Designing a minibinder for a bacterial CheW-like domain

How can a small helical protein hold on to a surface where nonpolar side chains lie among charged groups and exposed backbone? That is the problem posed by the strands and loops of this site on a bacterial CheW-like domain-containing protein. All structures and changes in binding described here are predicted by computer, not measured in the lab.

Target sequence: MKQLLPFTVGYETYALELVEVQEVVENQKIYPFPGSPTIVAGAISFHGRIVPVIDLALLLDLPSGTLGQRLIVLVNQRGPVALGVDQVQAVINVEISPATQVQNYTERSYINDIINWRGKMVGLFDLDRLQLELELLCAQVGG

Starting binder, 66 residues: MTEREKLKKEAKKLIDENEKEAIKAMEAGDEEKAGKLLGAWFPVYFKSPEDDIEFIADELEKLKKQ

Predicted starting complex, target first:
């Protein structure tokens, strides 16, 4: 049994394990972050730390929402990041089993599973793989 | 204290000072100054706290000329 935090980006629904979420914040001013990759929308100040904001709509090639209205700040021992999302939904409890899994066809390494929840397909993020992808994208931006 | 330990201590100090100044500029609404401070240190903000220190310590070591 896993606790998941569902959220929307465009017309798609995704989720994170709740243990990976530090806080959901709203209505944050995002400051420009010169030299960052395009998928980095900027940075916020969060509890005395600078936290980069990832434009998930851009990363996932989905319709752009209003950045900064809802951010999921992650617990991340490699460095905190915040994910820009459209809406955050109520926590769900899911047992990952053959009965709940849709066949795992993802083109993106950082989407670990696709599950069926109440007739809705939900993509489950793998934060370790997401971090690796972000590091690769950052390496493509020249210093 | 080893030479590497001294470099890491200096690196942590520089990282902390830059973050403090960037946040101060952000809170003051000085978008140009905040942007310059964030941009100057971009590689650091994607790294874990320990990797930040190691990265800057490596840069300080490169700057040490004899």
């Amino acid at each position: 049994m896993k606790q998941l935090l569902p959220f929307t980006v465009g017309y798609e629904t995704y989720a994170l394990e709740l243990v990976e979420v530090q806080e959901v914040v709203e209505n944050q001013k995002i400051y420009p972050f010169p030299g960052s990759p395009t998928i980095v929308a900027g940075a916020i100040s969060f509890h005395g730390r600078i936290v980069p904001v990832i434009d998930l709509a851009l990363l996932l090639d989905l319709p752009s929402g209003t950045l900064g209205q809802r951010l999921i700040v992650l617990v991340n021992q490699r460095g905190p990041v915040a994910l820009g999302v459209d809406q955050v939904q109520a926590v769900i409890n899911v047992e990952i089993s053959p009965a709940t899994q849709v066949q795992n066809y993802t083109e993106r390494s950082y989407i670990n599973d696709i599950i069926n929840w109440r007739g809705k397909m939900v993509g489950l993020f793998d934060l370790d793989r997401l971090q690796l992808e972000l590091e690769l994208l950052c390496a493509q931006v020249g210093g | 204290m080893t030479e590497r330990e001294k470099l890491k201590k200096e690196a942590k100090k520089l990282i902390d000072e830059n973050e403090k100044e960037a946040i101060k500029a952000m809170e003051a609404g000085d978008e140009e100054k905040a942007g310059k401070l964030l941009g100057a240190w971009f590689p650091v903000y994607f790294k874990s706290p320990e990797d930040d220190i190691e990265f800057i310590a490596d840069e300080l070591e490169k700057l040490k000329k004899q």

Each step mutates the binder and is compared with the reference, the best design so far. Mutations carry forward only when the result outperforms that reference.

What happens with isoleucine in place of Gly39 and serine in place of Phe42?

Prediction: The pair underperforms in silico. Gly39, in helix 2, grazes target Pro34, while Phe42, in the following loop, rests against target Phe33, Ser36, Pro37 and Cys138. The variant has no reliably modelled pose, so crowding by isoleucine and lost nonpolar contact with serine are only possible explanations.

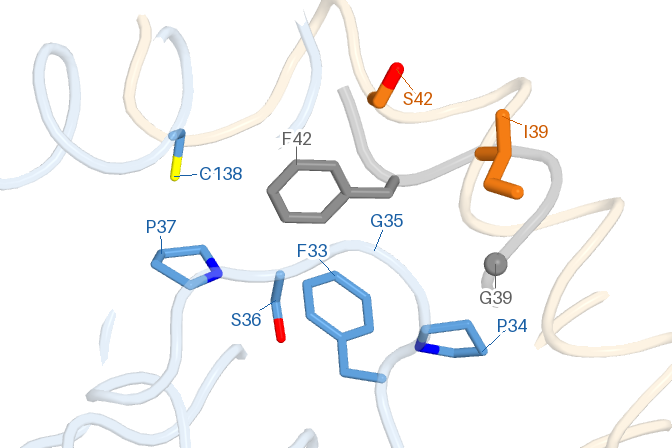
Binder Ile39 and Ser42 near target Phe33, Pro34 and Cys138, with old side chains gray, new ones orange and target residues blue. The close-ups each come from a single predicted structure, whose polar contacts are dashed; the discussion ignores those that don't recur across predictions.

What about isoleucine in place of Glu19 and threonine in place of Ile23?

Prediction: In silico, this helix 1 variant underperforms. Glu19 forms a salt bridge with target Arg49 and a hydrogen bond to the backbone of target Ile50, and Ile23 lies against both residues. The new pose is uncertain, but isoleucine can make neither polar interaction, and threonine offers less nonpolar surface.

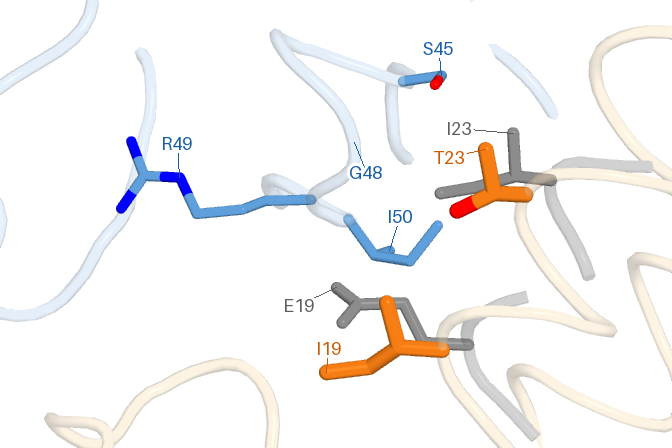
Binder Ile19 and Thr23 with target Gly48, Arg49 and Ile50.

How does the binder fare with lysine in place of Tyr45 and histidine in place of Phe46?

Prediction: It underperforms in silico. Tyr45 covers target Phe33 and Ile50, and its loop neighbour Phe46 meets target Val40, Pro52, Ile54 and Cys138. More polar side chains probably suit this greasy patch poorly, though no dependable pose emerges.

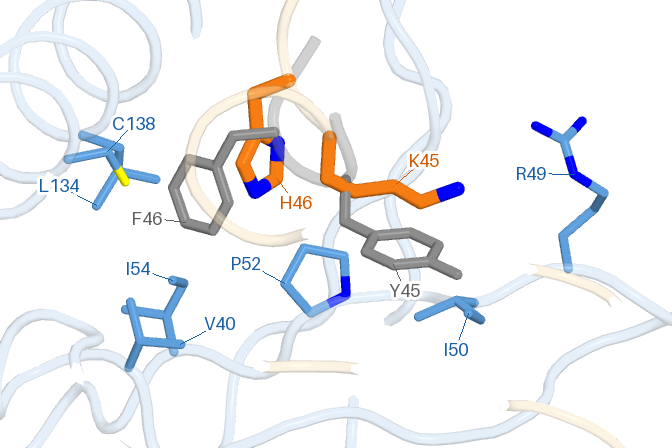
Binder Lys45 and His46 with target Val40, Ile50 and Pro52.

What comes of methionine in place of both Phe42 and Lys47?

Prediction: This step outperforms in silico and becomes the reference. Met42 keeps contact with target Phe33, Ser36 and Cys138, exchanging the target's Pro37 for its Gly35. Met47 brushes target Pro80, where lysine has no lasting contact, and binder Phe46 now reaches target Phe33. Flexible nonpolar chains may help the loop settle, but neither mutation can be credited alone.

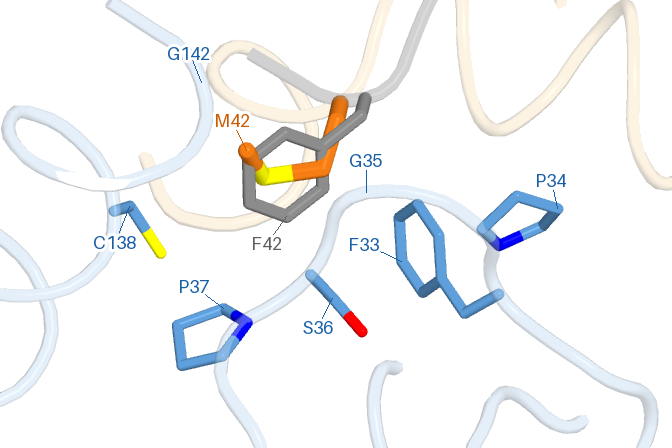
Binder Met42 with target Phe33, Gly35, Ser36 and Cys138.

And phenylalanine in place of Met26, with aspartate in place of Leu38?

Prediction: The variant underperforms by a wide margin in silico. Met26, in helix 1, lies against target Tyr31 and hydrogen-bonds to it through its own backbone. Leu38, in helix 2, covers target Phe33 and Ile50. Burying a charge there is likely costly, although without a trustworthy pose the bulkier phenylalanine is also a suspect.

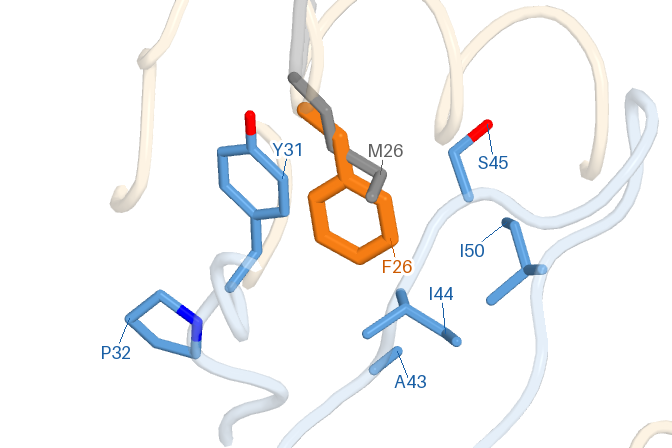
Binder Phe26 with target Tyr31, Ile44 and Ser45.

What does arginine in place of Asp52 do?

Prediction: It outperforms in silico and is carried forward. Aspartate at this helix 3 position has no consistent target partner, whereas arginine reaches target Pro80. Its length, its opposite charge or both may help.

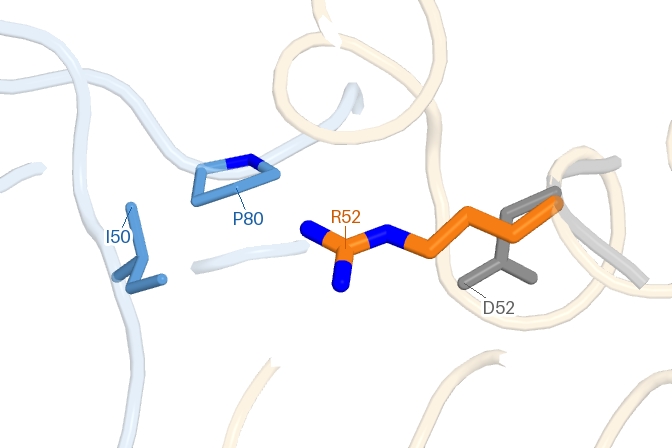
Binder Arg52 with target Ile50 and Pro80.

How does valine in place of Ala34 compare?

Prediction: It performs about level with the reference in silico, so alanine stays. Valine adds a contact from helix 2 to target Tyr31, a reminder that extra contact need not improve a design.

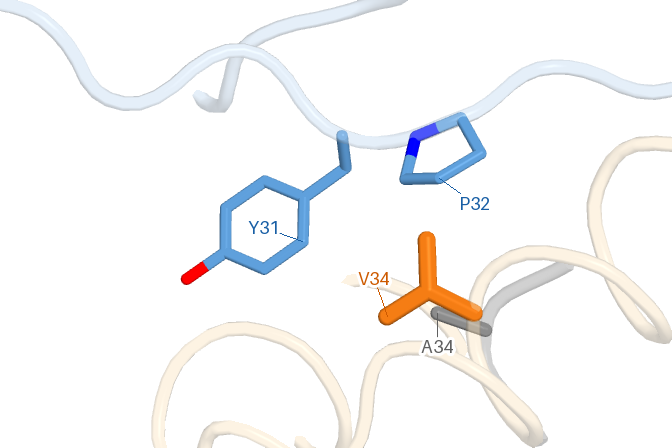
Binder Val34 with target Tyr31 and Pro32.

What follows from tryptophan in place of Phe46?

Prediction: In silico, it underperforms heavily. Tryptophan retains target Val40, Pro52 and Cys138 and adds target Ile54, Val81 and Leu134, but loses target Phe33. The larger ring may sit awkwardly in a space that suits phenylalanine.

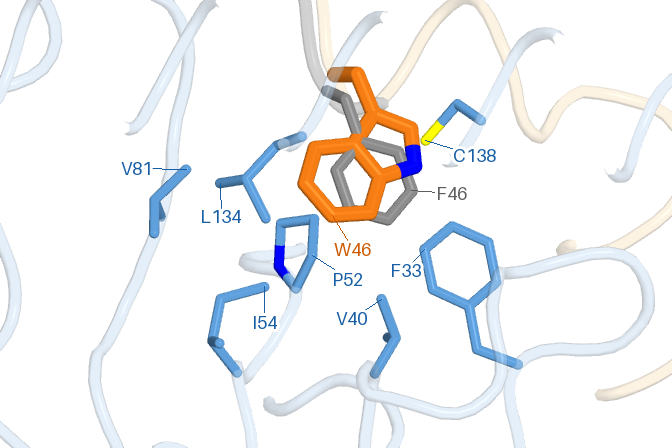
Binder Trp46 with target Phe33, Val40, Pro52 and Leu134.

What about methionine in place of Leu38 and lysine in place of Glu50?

Prediction: Together they outperform in silico, and both join the reference. Met38 keeps target Phe33 and Ile50 and also reaches target Ala43, plausibly because its unbranched chain extends further. Binder position 50, in helix 3, has no persistent target contact before or after, but its charge reversal could still contribute.

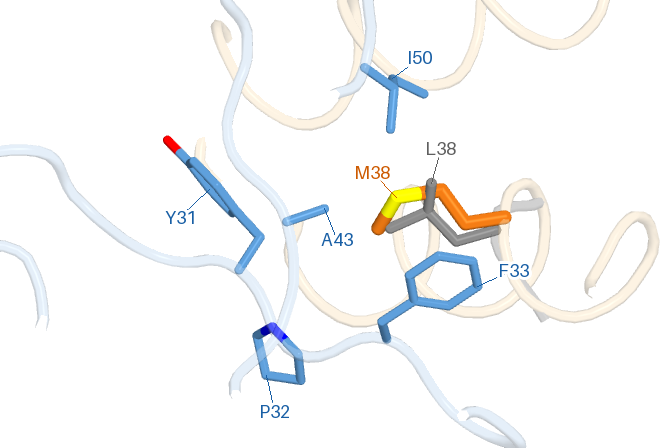
Binder Met38 with target Phe33, Ala43 and Ile50.

How does tryptophan in place of Arg52 fare?

Prediction: This mutation underperforms in silico. Arginine's now light touch on target Pro80 disappears, and binder Met38 loses target Ala43. New backbone hydrogen bonds, from binder Phe46 to target Gln131 and binder Ser48 to target Arg78, apparently do not compensate. Size alone seems not to explain arginine's advantage.

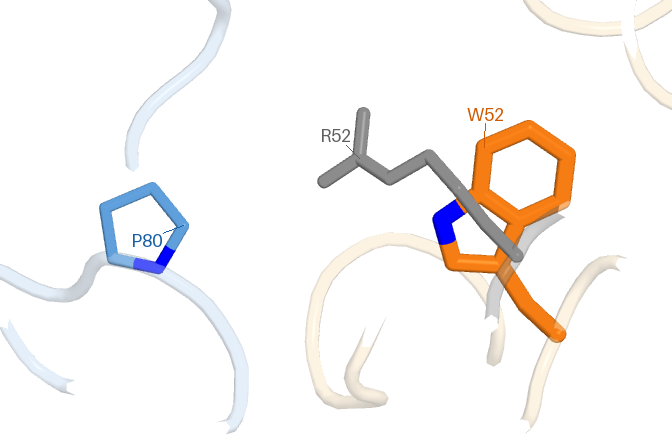
Binder Trp52 with target Pro80.

What happens with phenylalanine in place of Tyr45 and valine in place of Phe46?

Prediction: The design greatly underperforms in silico. Phe45 preserves tyrosine's contacts, but Val46 loses target Phe33, Ser36 and Val40. Binder Asp51 also comes near the like-charged target Glu135. Valine is probably too small for the space, though this step does not separate the two mutations.

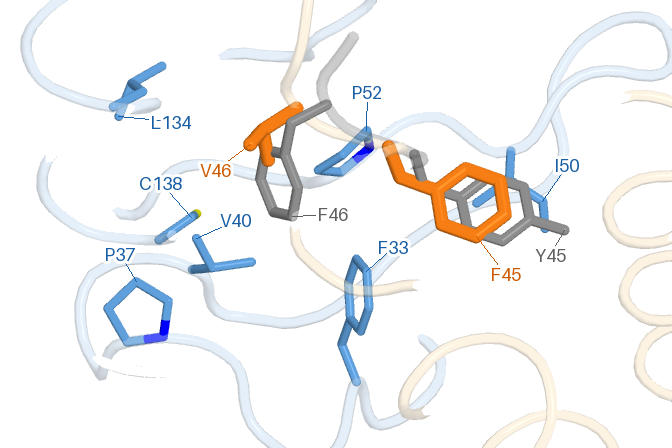
Binder Phe45 and Val46 with target Phe33, Val40, Ile50 and Pro52.

And glutamine in place of Glu19, with histidine in place of Met38?

Prediction: These underperform sharply in silico. Gln19 keeps the hydrogen bond to target Ile50 but, being neutral, loses the salt bridge to target Arg49. His38 puts a polar ring against target Phe33 and Ile50 and misses target Ala43. The salt bridge from binder Glu31 to target Lys29 also goes, so several losses may add up.

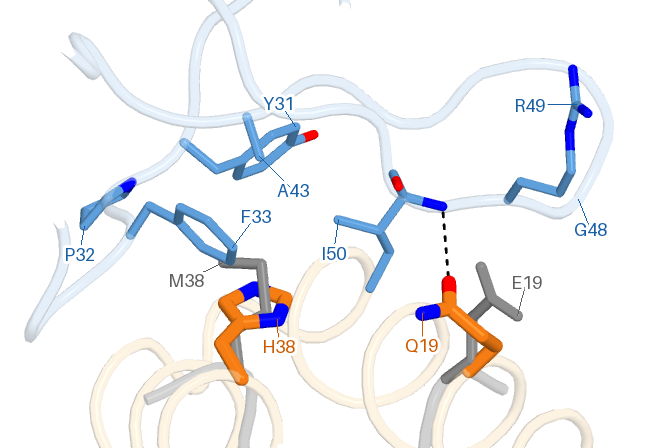
Binder Gln19 and His38 with target Phe33, Ala43, Arg49 and Ile50.

What is the effect of histidine in place of Met42?

Prediction: It underperforms by a large margin in silico. Histidine gains a hydrogen bond to the backbone of target Gly35 and still meets target Phe33, Ser36 and Val141, but leaves target Cys138. The new bond may not repay the cost of drawing a polar ring out of water.

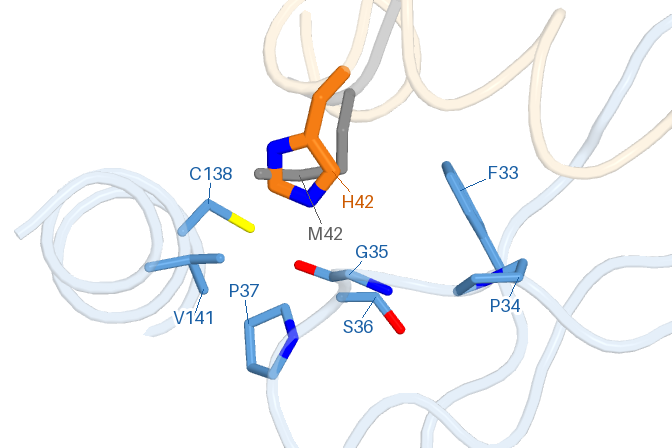
Binder His42 with target Phe33, Gly35, Cys138 and Val141.

How do tyrosine in place of Met47 and methionine in place of Arg52 compare?

Prediction: In silico, the pair underperforms severely. Tyr47 skims target Gly79 and Pro80 much as methionine does, while position 52 trades a faint contact with target Pro80 for one with target Arg49. Losing arginine's charge may matter, but these contacts do not explain so large a drop.

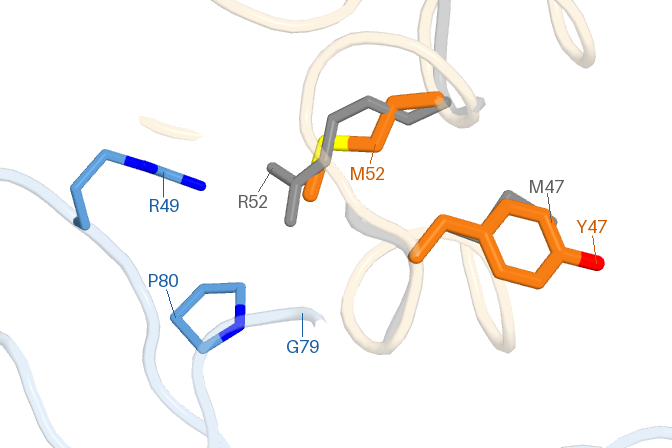
Binder Tyr47 and Met52 with target Arg49, Gly79 and Pro80.

What does lysine in place of the binder's Gly35 do?

Prediction: The mutant underperforms in silico. Lysine presses against target Pro32 and Pro34, which glycine only grazes, while binder Glu31 loses target Tyr31 and its salt bridge to target Lys29. The added bulk may nudge helix 2 out of position.

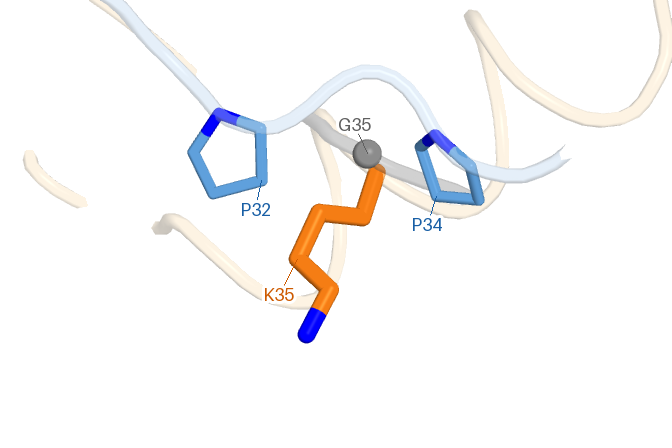
Binder Lys35 with target Pro32 and Pro34.

What comes of tryptophan in place of Glu31 and threonine in place of Ser48?

Prediction: The combination underperforms in silico. Trp31 still lies against target Lys29 and Tyr31 but cannot form the salt bridge, and binder Met26 loses its hydrogen bond to target Tyr31. Loop position 48 touches the target only lightly either way, so the lost polar interactions seem the likelier cause.

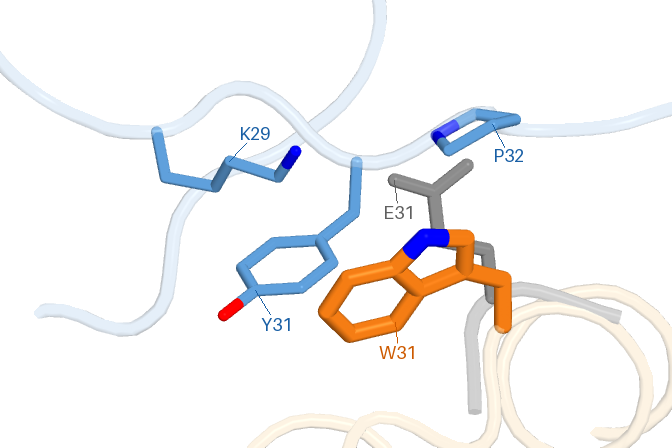
Binder Trp31 with target Lys29, Tyr31 and Pro32.

The best design overall comes from the ninth step and far outperforms the start in silico, with a confidently predicted interface. It carries methionine in place of Leu38, Phe42 and Lys47, lysine in place of Glu50 and arginine in place of Asp52.

Final binder: MTEREKLKKEAKKLIDENEKEAIKAMEAGDEEKAGKLMGAWMPVYFMSPKDRIEFIADELEKLKKQ

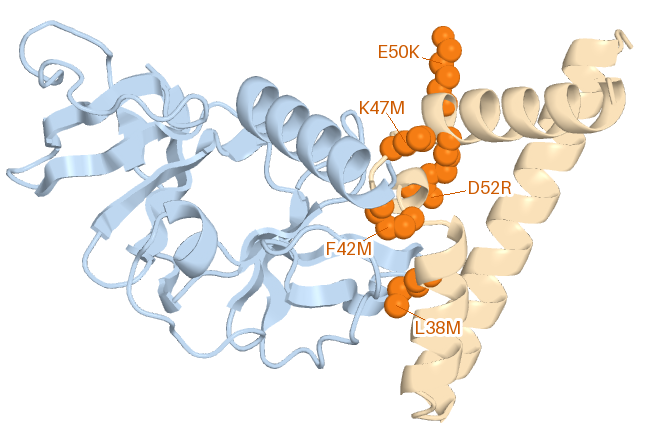
The whole final complex, with the target pale blue, the binder pale orange and side chains that differ from the start as orange spheres.

What, then, does this target want from a binder? The predictions favor a nonpolar centre of well-matched side chains: binder Met38, Met42, Tyr45 and Phe46 gather around target Phe33, while binder Ile23 and Met26 help cover target Ile50. They also favor glutamates at binder positions 19 and 31, paired with target Arg49 and Lys29, and arginine at binder position 52, near target Pro80. Single mutations support Gly35, Met42, Phe46 and Arg52 in the binder over the alternatives tried alone, while the other preferences rest on paired mutations and are less certain.

The predictions disfavor polar or charged side chains in that nonpolar centre, a larger or much smaller residue at binder position 46, lysine's bulk at binder position 35, and mutations that give up either salt bridge.